# Minibinder mutations against a Mycobacteriales 2'-5' RNA ligase family protein

A histidine lying on a strand, close to a threonine, marked the binding site on this 2'-5' RNA ligase family protein from Mycobacteriales. Arginine-rich loops bordered it. The starting binder was a helical protein of 79 residues. Every structure and binding effect described here was predicted by computation, and none was measured.

Target sequence: MVQSVELLLDEHAEAEVRRQWAVLAAAGIASPRGPGHRPHVTVAVAREIWPRIDRALTGLDFRPLPIRLGGLLVFGARRPILVRSVVVTADLLDLQRRVHAMVEPCPGVPATMRPGAWTPHVTLARRVPPERLGPAITAVAADHDFPAVVVGIRRWDGEARQERVVVGGR

Starting binder: GLSLMEEANQMQDEGYDWYEKNFASADDAKDAIADLVEEESGLDVDDLTDDEVEDWATFYWLKNNGMEVAEIHYRLFDL

Co-folded model of the target and the binder:
């Protein structure tokens, strides 16, 4: 079981990501699913994130953060994951760095969550067969990025299968 | 030499290879992974799809070969 800190999107951007999930599903390409599943940007992961980190997160001077969802990325080759990138800005990197600094002492933080190694993204589909990557990309491709606003920060507890919005809304 | 990130990518591919070489079917892998699946997800291995069994068998191999559990969750399931 793992725990995570995740950025939540405004209602319009969330609806657009869900539309892209639906387009992929209609094409027979597996999308993220399960109870409480929502579009999000993961900024920290650990085996366990201590409850006192929740209090530290409320101390962030959080304001709604404009972002843009950008081009598509593919993680892996054998069991590809198709994601929508988040356009990298100084403010986004600063937010992730500050959250990571709070979580870093917790057990089992993956190397890819370190500042400088983190690739901001929203997941569109997992286990895309390599022969289906072209059609999948074409189905959800956009010529340009589209706007979103980070409106809140949630904790996800994989063991309890529960979310808790700790800063901002949604 | 390979970076730590490149070594982890190579290990993940080796885990998929291990699954494909060591089990004739998803059903054959279930006994090996049942305890891990319950521990890490709370699920019954008999409720998994064949694709999920492959993922959990790869997880099993990666953990036994020294990859941190949280990194395996991130790589296979993309939190």
């Amino acid at each position: 079981m793992v725990q995570s800190v995740e950025l939540l999107l405004d209602e319009h951007a969330e609806a657009e990501v869900r539309r892209q999930w639906a387009v992929l599903a209609a094409a027979g390409i597996a999308s993220p699913r399960g109870p409480g599943h929502r579009p999000h940007v993961t900024v920290a992961v650990a085996r366990e994130i201590w409850p006192r980190i929740d209090r530290a997160l409320t101390g962030l001077d959080f304001r709604p953060l404009p972002i843009r969802l950008g081009g598509l990325l593919v993680f892996g080759a054998r069991r590809p994951i198709l994601v929508r990138s988040v356009v990298v800005t100084a403010d986004l990197l600063d937010l992730q760095r500050r959250v990571h600094a709070m979580v870093e002492p917790c057990p089992g933080v993956p190397a890819t969550m370190r500042p400088g190694a983190w690739t901001p993204h929203v997941t569109l589909a997992r286990r895309v067969p390599p022969e289906r990557l072209g059609p999948a990309i074409t189905a959800v491709a956009a010529d340009h990025d589209f706007p979103a606003v980070v409106v809140g920060i949630r904790r996800w507890d994989g063991e309890a299968r529960q979310e808790r919005v700790v800063v901002g809304g949604r | 030499g390979l970076s730590l990130m490149e070594e982890a990518n190579q290990m993940q591919d080796e885990g998929y290879d291990w699954y494909e070489k060591n089990f004739a079917s998803a059903d054959d892998a279930k006994d090996a992974i049942a305890d891990l699946v319950e521990e890490e997800s709370g699920l019954d291995v008999d409720d998994l799809t064949d694709d999920e069994v492959e993922d959990w068998a790869t997880f099993y191999w990666l953990k036994n070969n020294g990859m941190e559990v949280a990194e395996i969750h991130y790589r296979l399931f993309d939190l």

Each round mutated the baseline, meaning the best design so far, and was compared with it.

## Helix 2 and the target's N-terminus

Round 1 tested p.Glu39Gln, and predicted affinity was essentially unchanged. Binder Glu39 had only grazed target Met1 and Arg47, and the neutral glutamine held no lasting contact. Binder His73 gained a hydrogen bond to the target Met1 backbone, while binder Tyr74 left target Thr112.

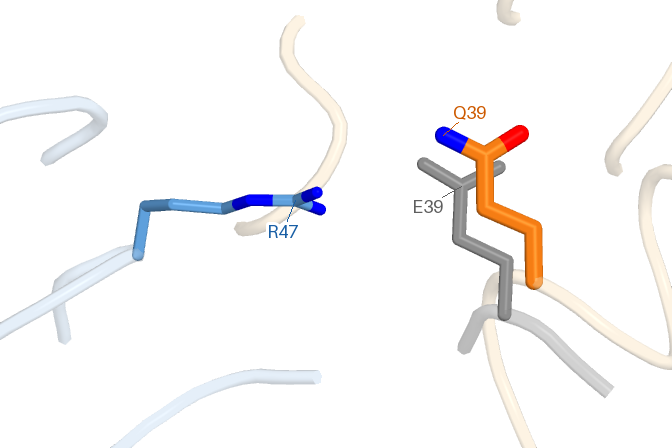
The p.Glu39Gln site with target Arg47, showing the old side chain in gray, the new one in orange and the target in blue. Here and below, any dashes link polar atoms that lie close in one sampled model; the description keeps to bonds found in a majority of the models.

In round 2, p.Glu39Asp scored level with the baseline. The shorter acid merely brushed target Met1. Together, these rounds suggested that neither charge nor reach mattered much at this position.

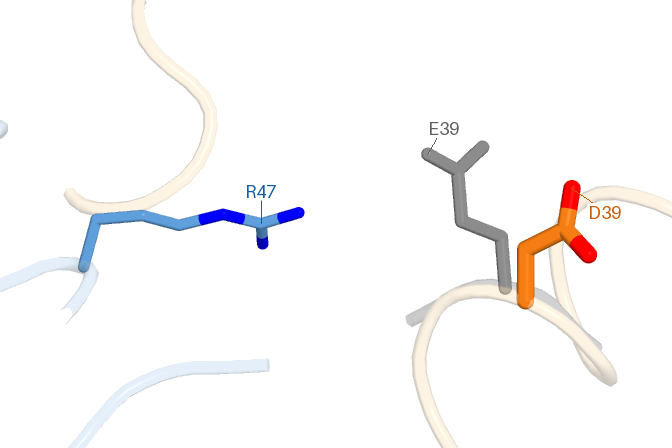
The p.Glu39Asp site with target Arg47.

## Helix 4 near target Val2

With p.Ala70Gly + p.His73Trp, round 3 came out even in the prediction. Binder Ala70 had rested against target Pro110, a contact that faded with glycine. The larger Trp73 kept the histidine's contact with target Val2 and also covered Met1. A loss and a gain may have cancelled, but neither mutation was tested alone.

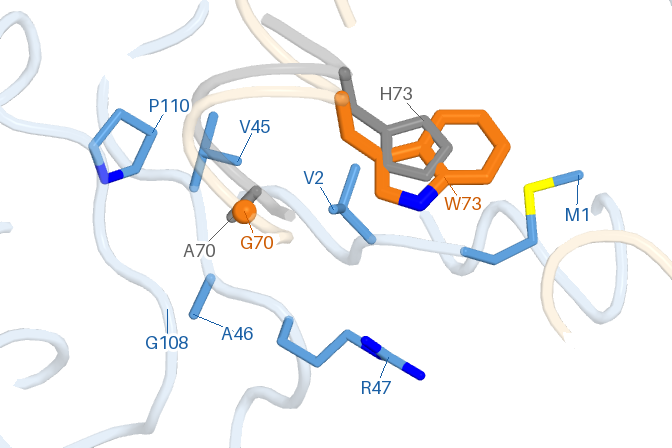
The p.Ala70Gly + p.His73Trp sites with target residues including Met1, Val2 and Pro110.

Round 4 introduced p.Phe77Ile, which was less likely to bind, by the model. Binder Phe77 had hydrogen-bonded to target Arg126 through its backbone, whereas the variant could not be placed reliably. Isoleucine has the same backbone groups, so the cause may have been the lost ring or a β-branched side chain ill suited to a helix.

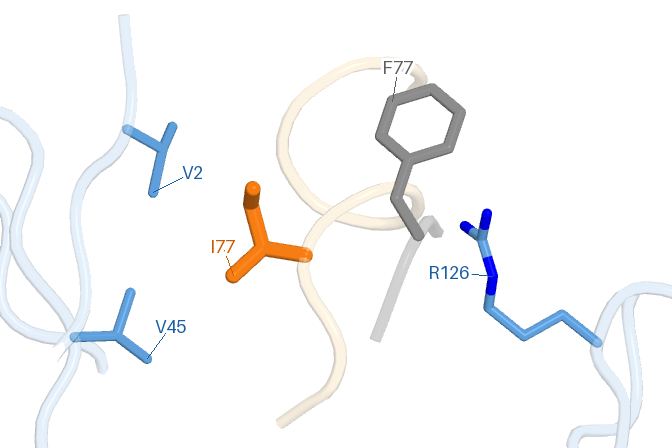
The p.Phe77Ile site with target Val2, Val45 and Arg126.

## The arginine-rich loops

In round 5, p.Tyr16Phe + p.Ser41Asn left predicted affinity about the same. Binder Phe16 lay against target Arg78 and Arg79 as the tyrosine had, suggesting that the ring sufficed. Asn41 lost the backbone hydrogen bond that serine had made to target Arg161. The pose shifted, and binder Glu68 replaced Glu40 in a salt bridge with target Arg47.

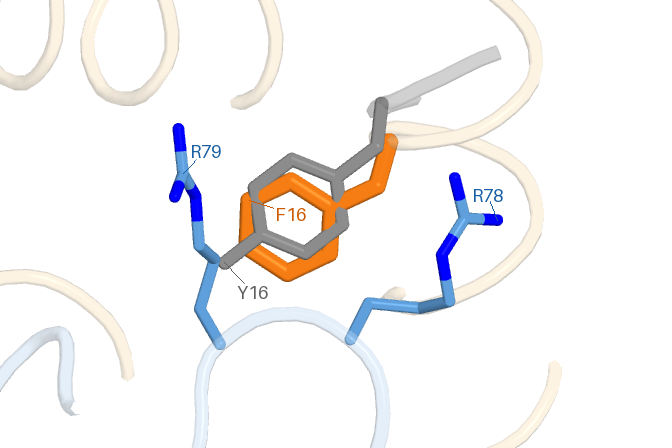
The p.Tyr16Phe site with target Arg78 and Arg79.

Round 6, p.Glu54Ile, scored on a par with the baseline. Binder Glu54 had formed salt bridges with target Arg79 and Arg127, whereas isoleucine simply leaned on Arg79. Binder Asp51 and Asp55 took up salt bridges with that arginine, so neighbouring acids apparently compensated.

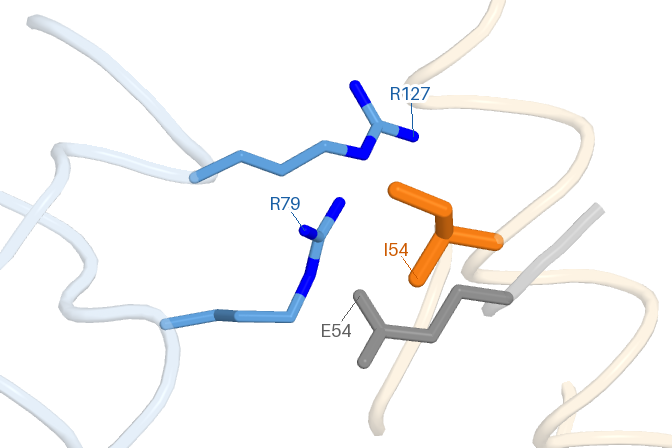
The p.Glu54Ile site with target Arg79 and Arg127.

## The target's strands and short helix

In round 7, p.Asp78Met came out ahead in the prediction and became the baseline. Binder Asp78 had sat against target Ile81 and hydrogen-bonded to His121 and Thr123. Methionine gave up these contacts and settled against target Val2. Elsewhere, binder Glu71 gained a hydrogen bond to the target Ala111 backbone, and binder Phe77 lost its bond to target Arg126. Burying a carboxylate means stripping away its water, which may have cost more than the aspartate's hydrogen bonds repaid.

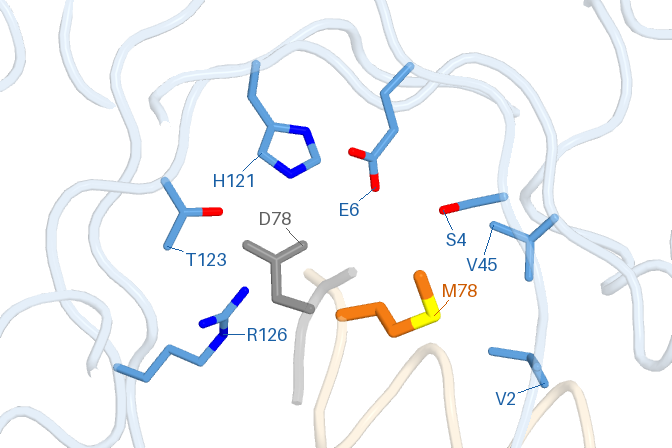
The p.Asp78Met site with target residues including Val2, His121 and Thr123.

Predicted affinity held steady in round 8 with p.Met5Phe. Binder Met5, on helix 1, had no persistent contact in this baseline. Phenylalanine reached target Thr112 and Ala117, but the added contact brought no evident benefit.

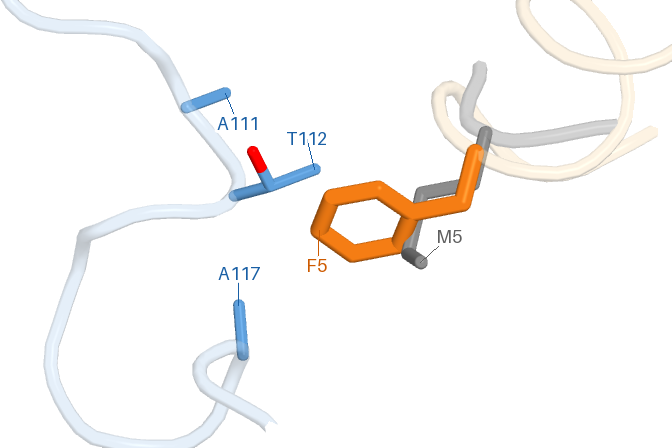
The p.Met5Phe site with target Ala111, Thr112 and Ala117.

Round 9 tested p.Glu71Arg, and predicted affinity decreased sharply. Binder Glu71, on helix 4, had hydrogen-bonded to the target Ala111 backbone, and with arginine the model found no dependable binding position. A carboxylate can accept a hydrogen bond from a backbone amide, which the long, positive arginine side chain cannot do. That mismatch was a plausible cause.

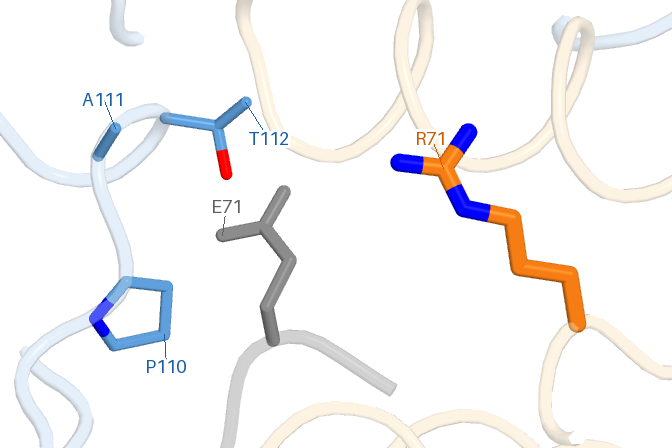
The p.Glu71Arg variant laid onto the earlier design's pose, with target Pro110, Ala111 and Thr112.

The round 10 pair, p.Met5Phe + p.Asp27Glu, scored neither above nor below the baseline. Binder Phe5 again met target Thr112. Position 27, on helix 2, made no stable target contact with either acid.

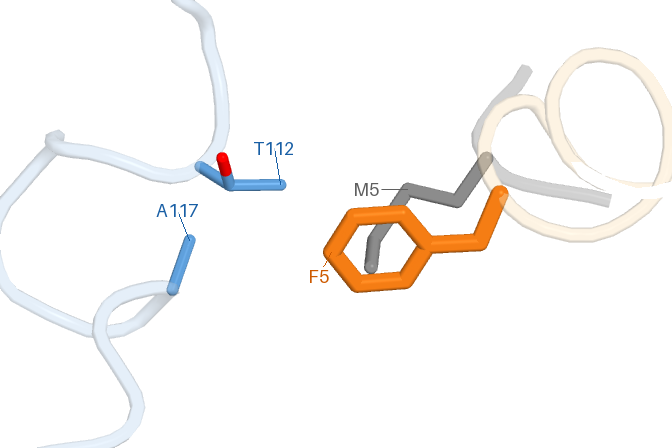
The p.Met5Phe site with target Thr112 and Ala117.

In round 11, p.Met5Phe + p.Asn9Ser was about as likely to bind as the baseline, by the model. Binder Phe5 retained its contact with target Thr112, and Ser9 lightly touched target Gly76, where asparagine had held no contact. Binder Asp13 and Glu71 gained hydrogen bonds to the target Arg78 backbone and Thr112, respectively, without apparent advantage.

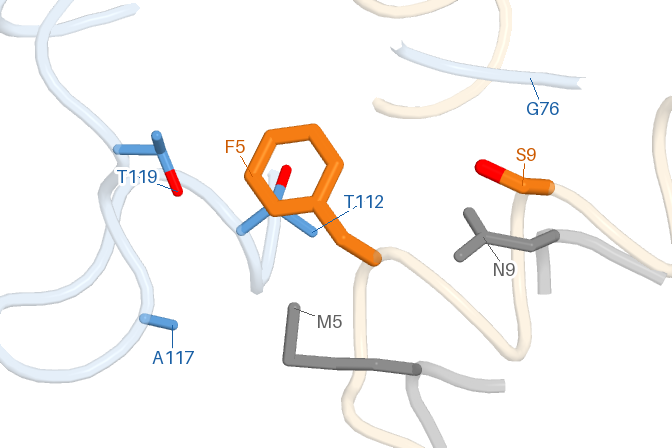
The p.Met5Phe + p.Asn9Ser sites, with the old binder laid onto the new pose beside target Gly76, Thr112, Ala117 and Thr119.

## Helix 3 and the preceding loop

Round 12, p.Leu43Ala, made no appreciable difference to the prediction. Neither side chain at this binder loop position engaged the target consistently.

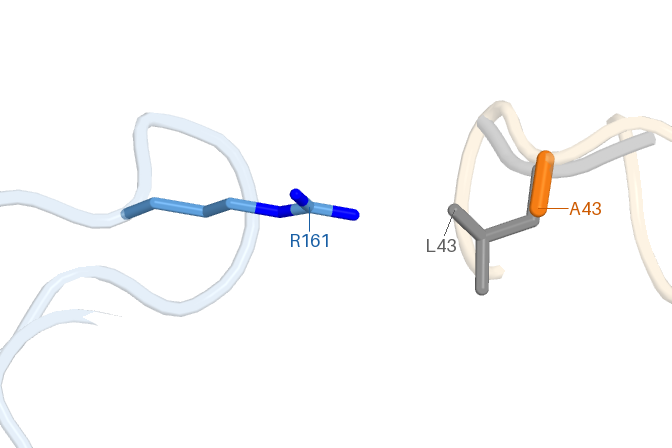
The p.Leu43Ala site with target Arg161.

In round 13, p.Glu52Arg + p.Glu54Pro came out far behind in the prediction. Binder Glu52 had skimmed target Arg33, and Glu54 had paired with target Arg79 and Arg127. The variant's placement was uncertain. Since isoleucine had been tolerated at position 54, the lost salt bridges alone were an unlikely explanation. Proline may have distorted helix 3, or the new arginine may have been repelled by the target's arginines, but the round did not separate these effects.

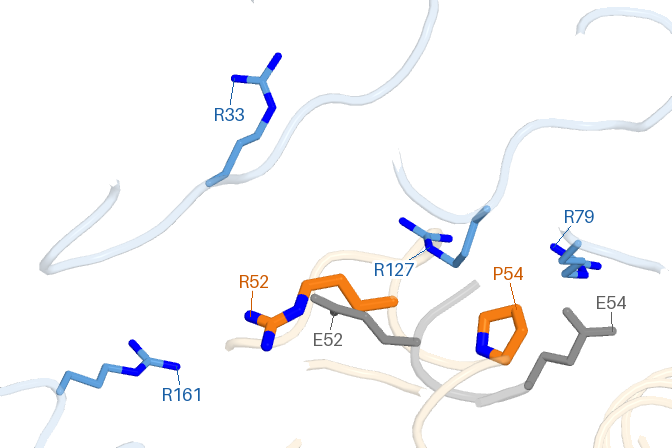
The p.Glu52Arg + p.Glu54Pro sites with target Arg33, Arg79, Arg127 and Arg161.

## Helix 4 near target Met113

Round 14 made p.Tyr74Phe, which scored below the baseline. Both binder rings lay against target Val45, Pro110 and Met113, although binder Glu71 lost its hydrogen bond to the target Ala111 backbone. The hydroxyl may have helped position the helix, but the ring's own contacts did not explain the decline.

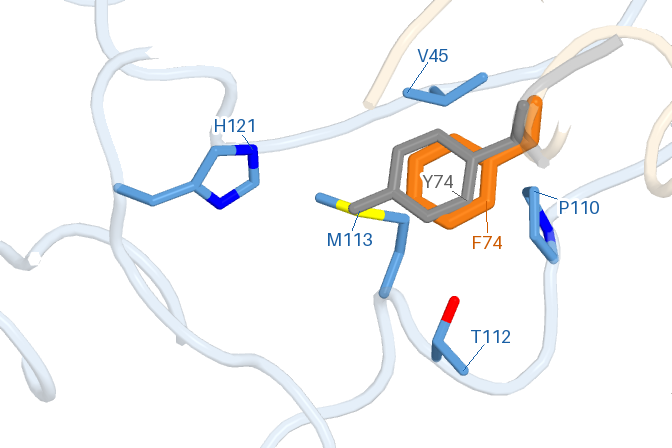
The p.Tyr74Phe site with target residues including Val45, Pro110 and Met113.

## The margins of the interface

In round 15, p.Asn9Ser + p.Asp27Glu increased predicted affinity greatly, and both mutations entered the baseline. Binder Ser9 brushed target Phe75 and Gly76, while Glu27 still had no regular partner. Along helix 1, binder Leu4 gained contact with target Ala111, Met5 met target Phe75, and Asp13 hydrogen-bonded to the target Ala77 backbone. The smaller serine may have let this helix settle closer. However, each mutation had been neutral alongside p.Met5Phe, so neither could be credited alone, and the gain may have depended on retaining Met5.

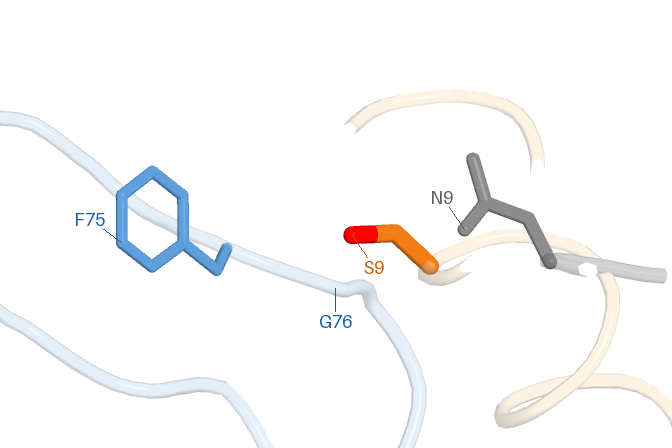
The p.Asn9Ser site with target Phe75 and Gly76.

Round 16, p.Glu40Ala, tied with the baseline in the prediction. Binder Glu40 had made a backbone-to-backbone hydrogen bond with target Met1, which alanine only grazed. Binder Ala70 gained contact with target Arg47, and binder Glu71 lost its bond to target Ala111. That loss was therefore not always costly.

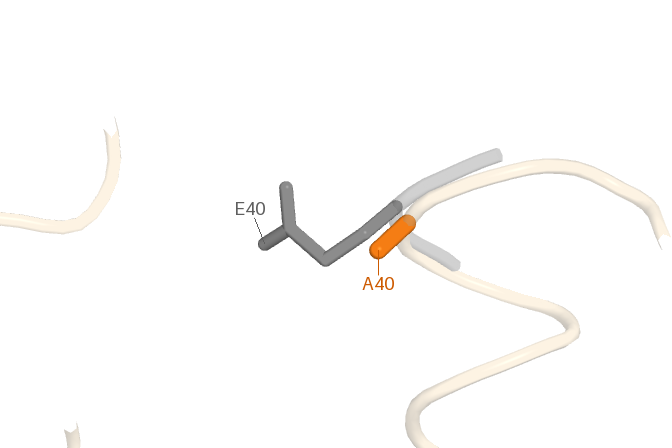
The p.Glu40Ala site, with no target residue close enough to be drawn.

In round 17, p.Glu68Asp was more likely to bind, by the model, and was carried forward. Neither acid in this binder loop held a target contact, but nearby binder Glu71 gained a hydrogen bond to the target Thr112 backbone. Aspartate often caps the start of a helix and may have steadied helix 4, an indirect effect that the contacts could not establish.

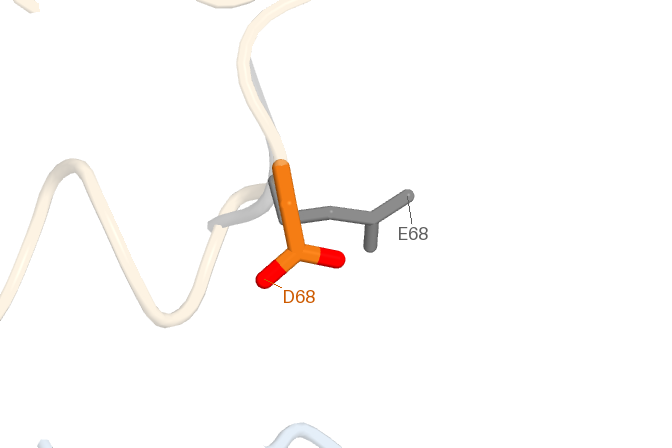
The p.Glu68Asp site, with no target residue close enough to be drawn.

## The whole complex

The best design carried p.Asn9Ser + p.Asp27Glu + p.Glu68Asp + p.Asp78Met. It came out far ahead of the starting binder in the prediction, and its interface was modelled with confidence.

Final binder: GLSLMEEASQMQDEGYDWYEKNFASAEDAKDAIADLVEEESGLDVDDLTDDEVEDWATFYWLKNNGMDVAEIHYRLFML

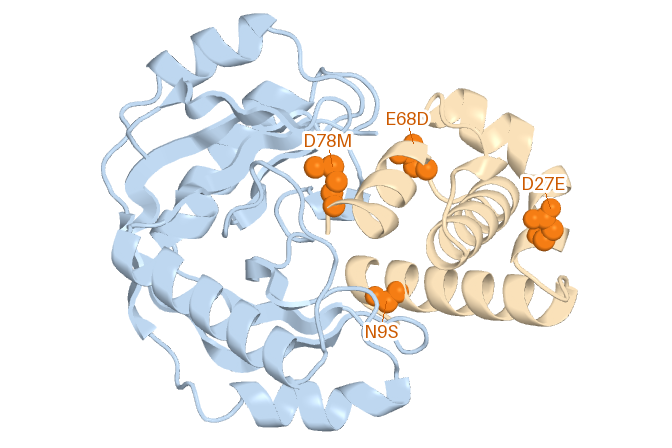
The final complex, with the target in pale blue, the binder in pale orange and side chains that differ from the start as orange spheres.

## What the target wants from a binder

The predictions favored an interface built around binder helix 4. Position 78 suited a flexible, nonpolar methionine, which in the final design lay against target Val2 and Trp156. Position 77 preferred phenylalanine to isoleucine, and position 74 preferred tyrosine to phenylalanine. Glu71 supplied an acceptor for the target backbone at Ala111 and Thr112, and aspartate was favored at position 68, just before the helix.

On helix 1, the modelled interface placed nonpolar Leu4 against target Ala111 and Met5 against target Phe75. Binder Asp13 and the ring at position 16 engaged the loop around target Arg78. Serine at position 9 was favored in combination with Glu27 and Met5. Binder Asp17, Glu20, Asp51, Glu54 and Asp55 complemented the target's arginines, although Glu54 was replaceable, and binder positions 39, 40 and 43 tolerated the changes tried.

The predictions argued against aspartate at binder position 78, arginine at 71, and the combination of arginine at 52 with proline at 54. They also gave little reason to add bulk at position 5 merely to gain contact.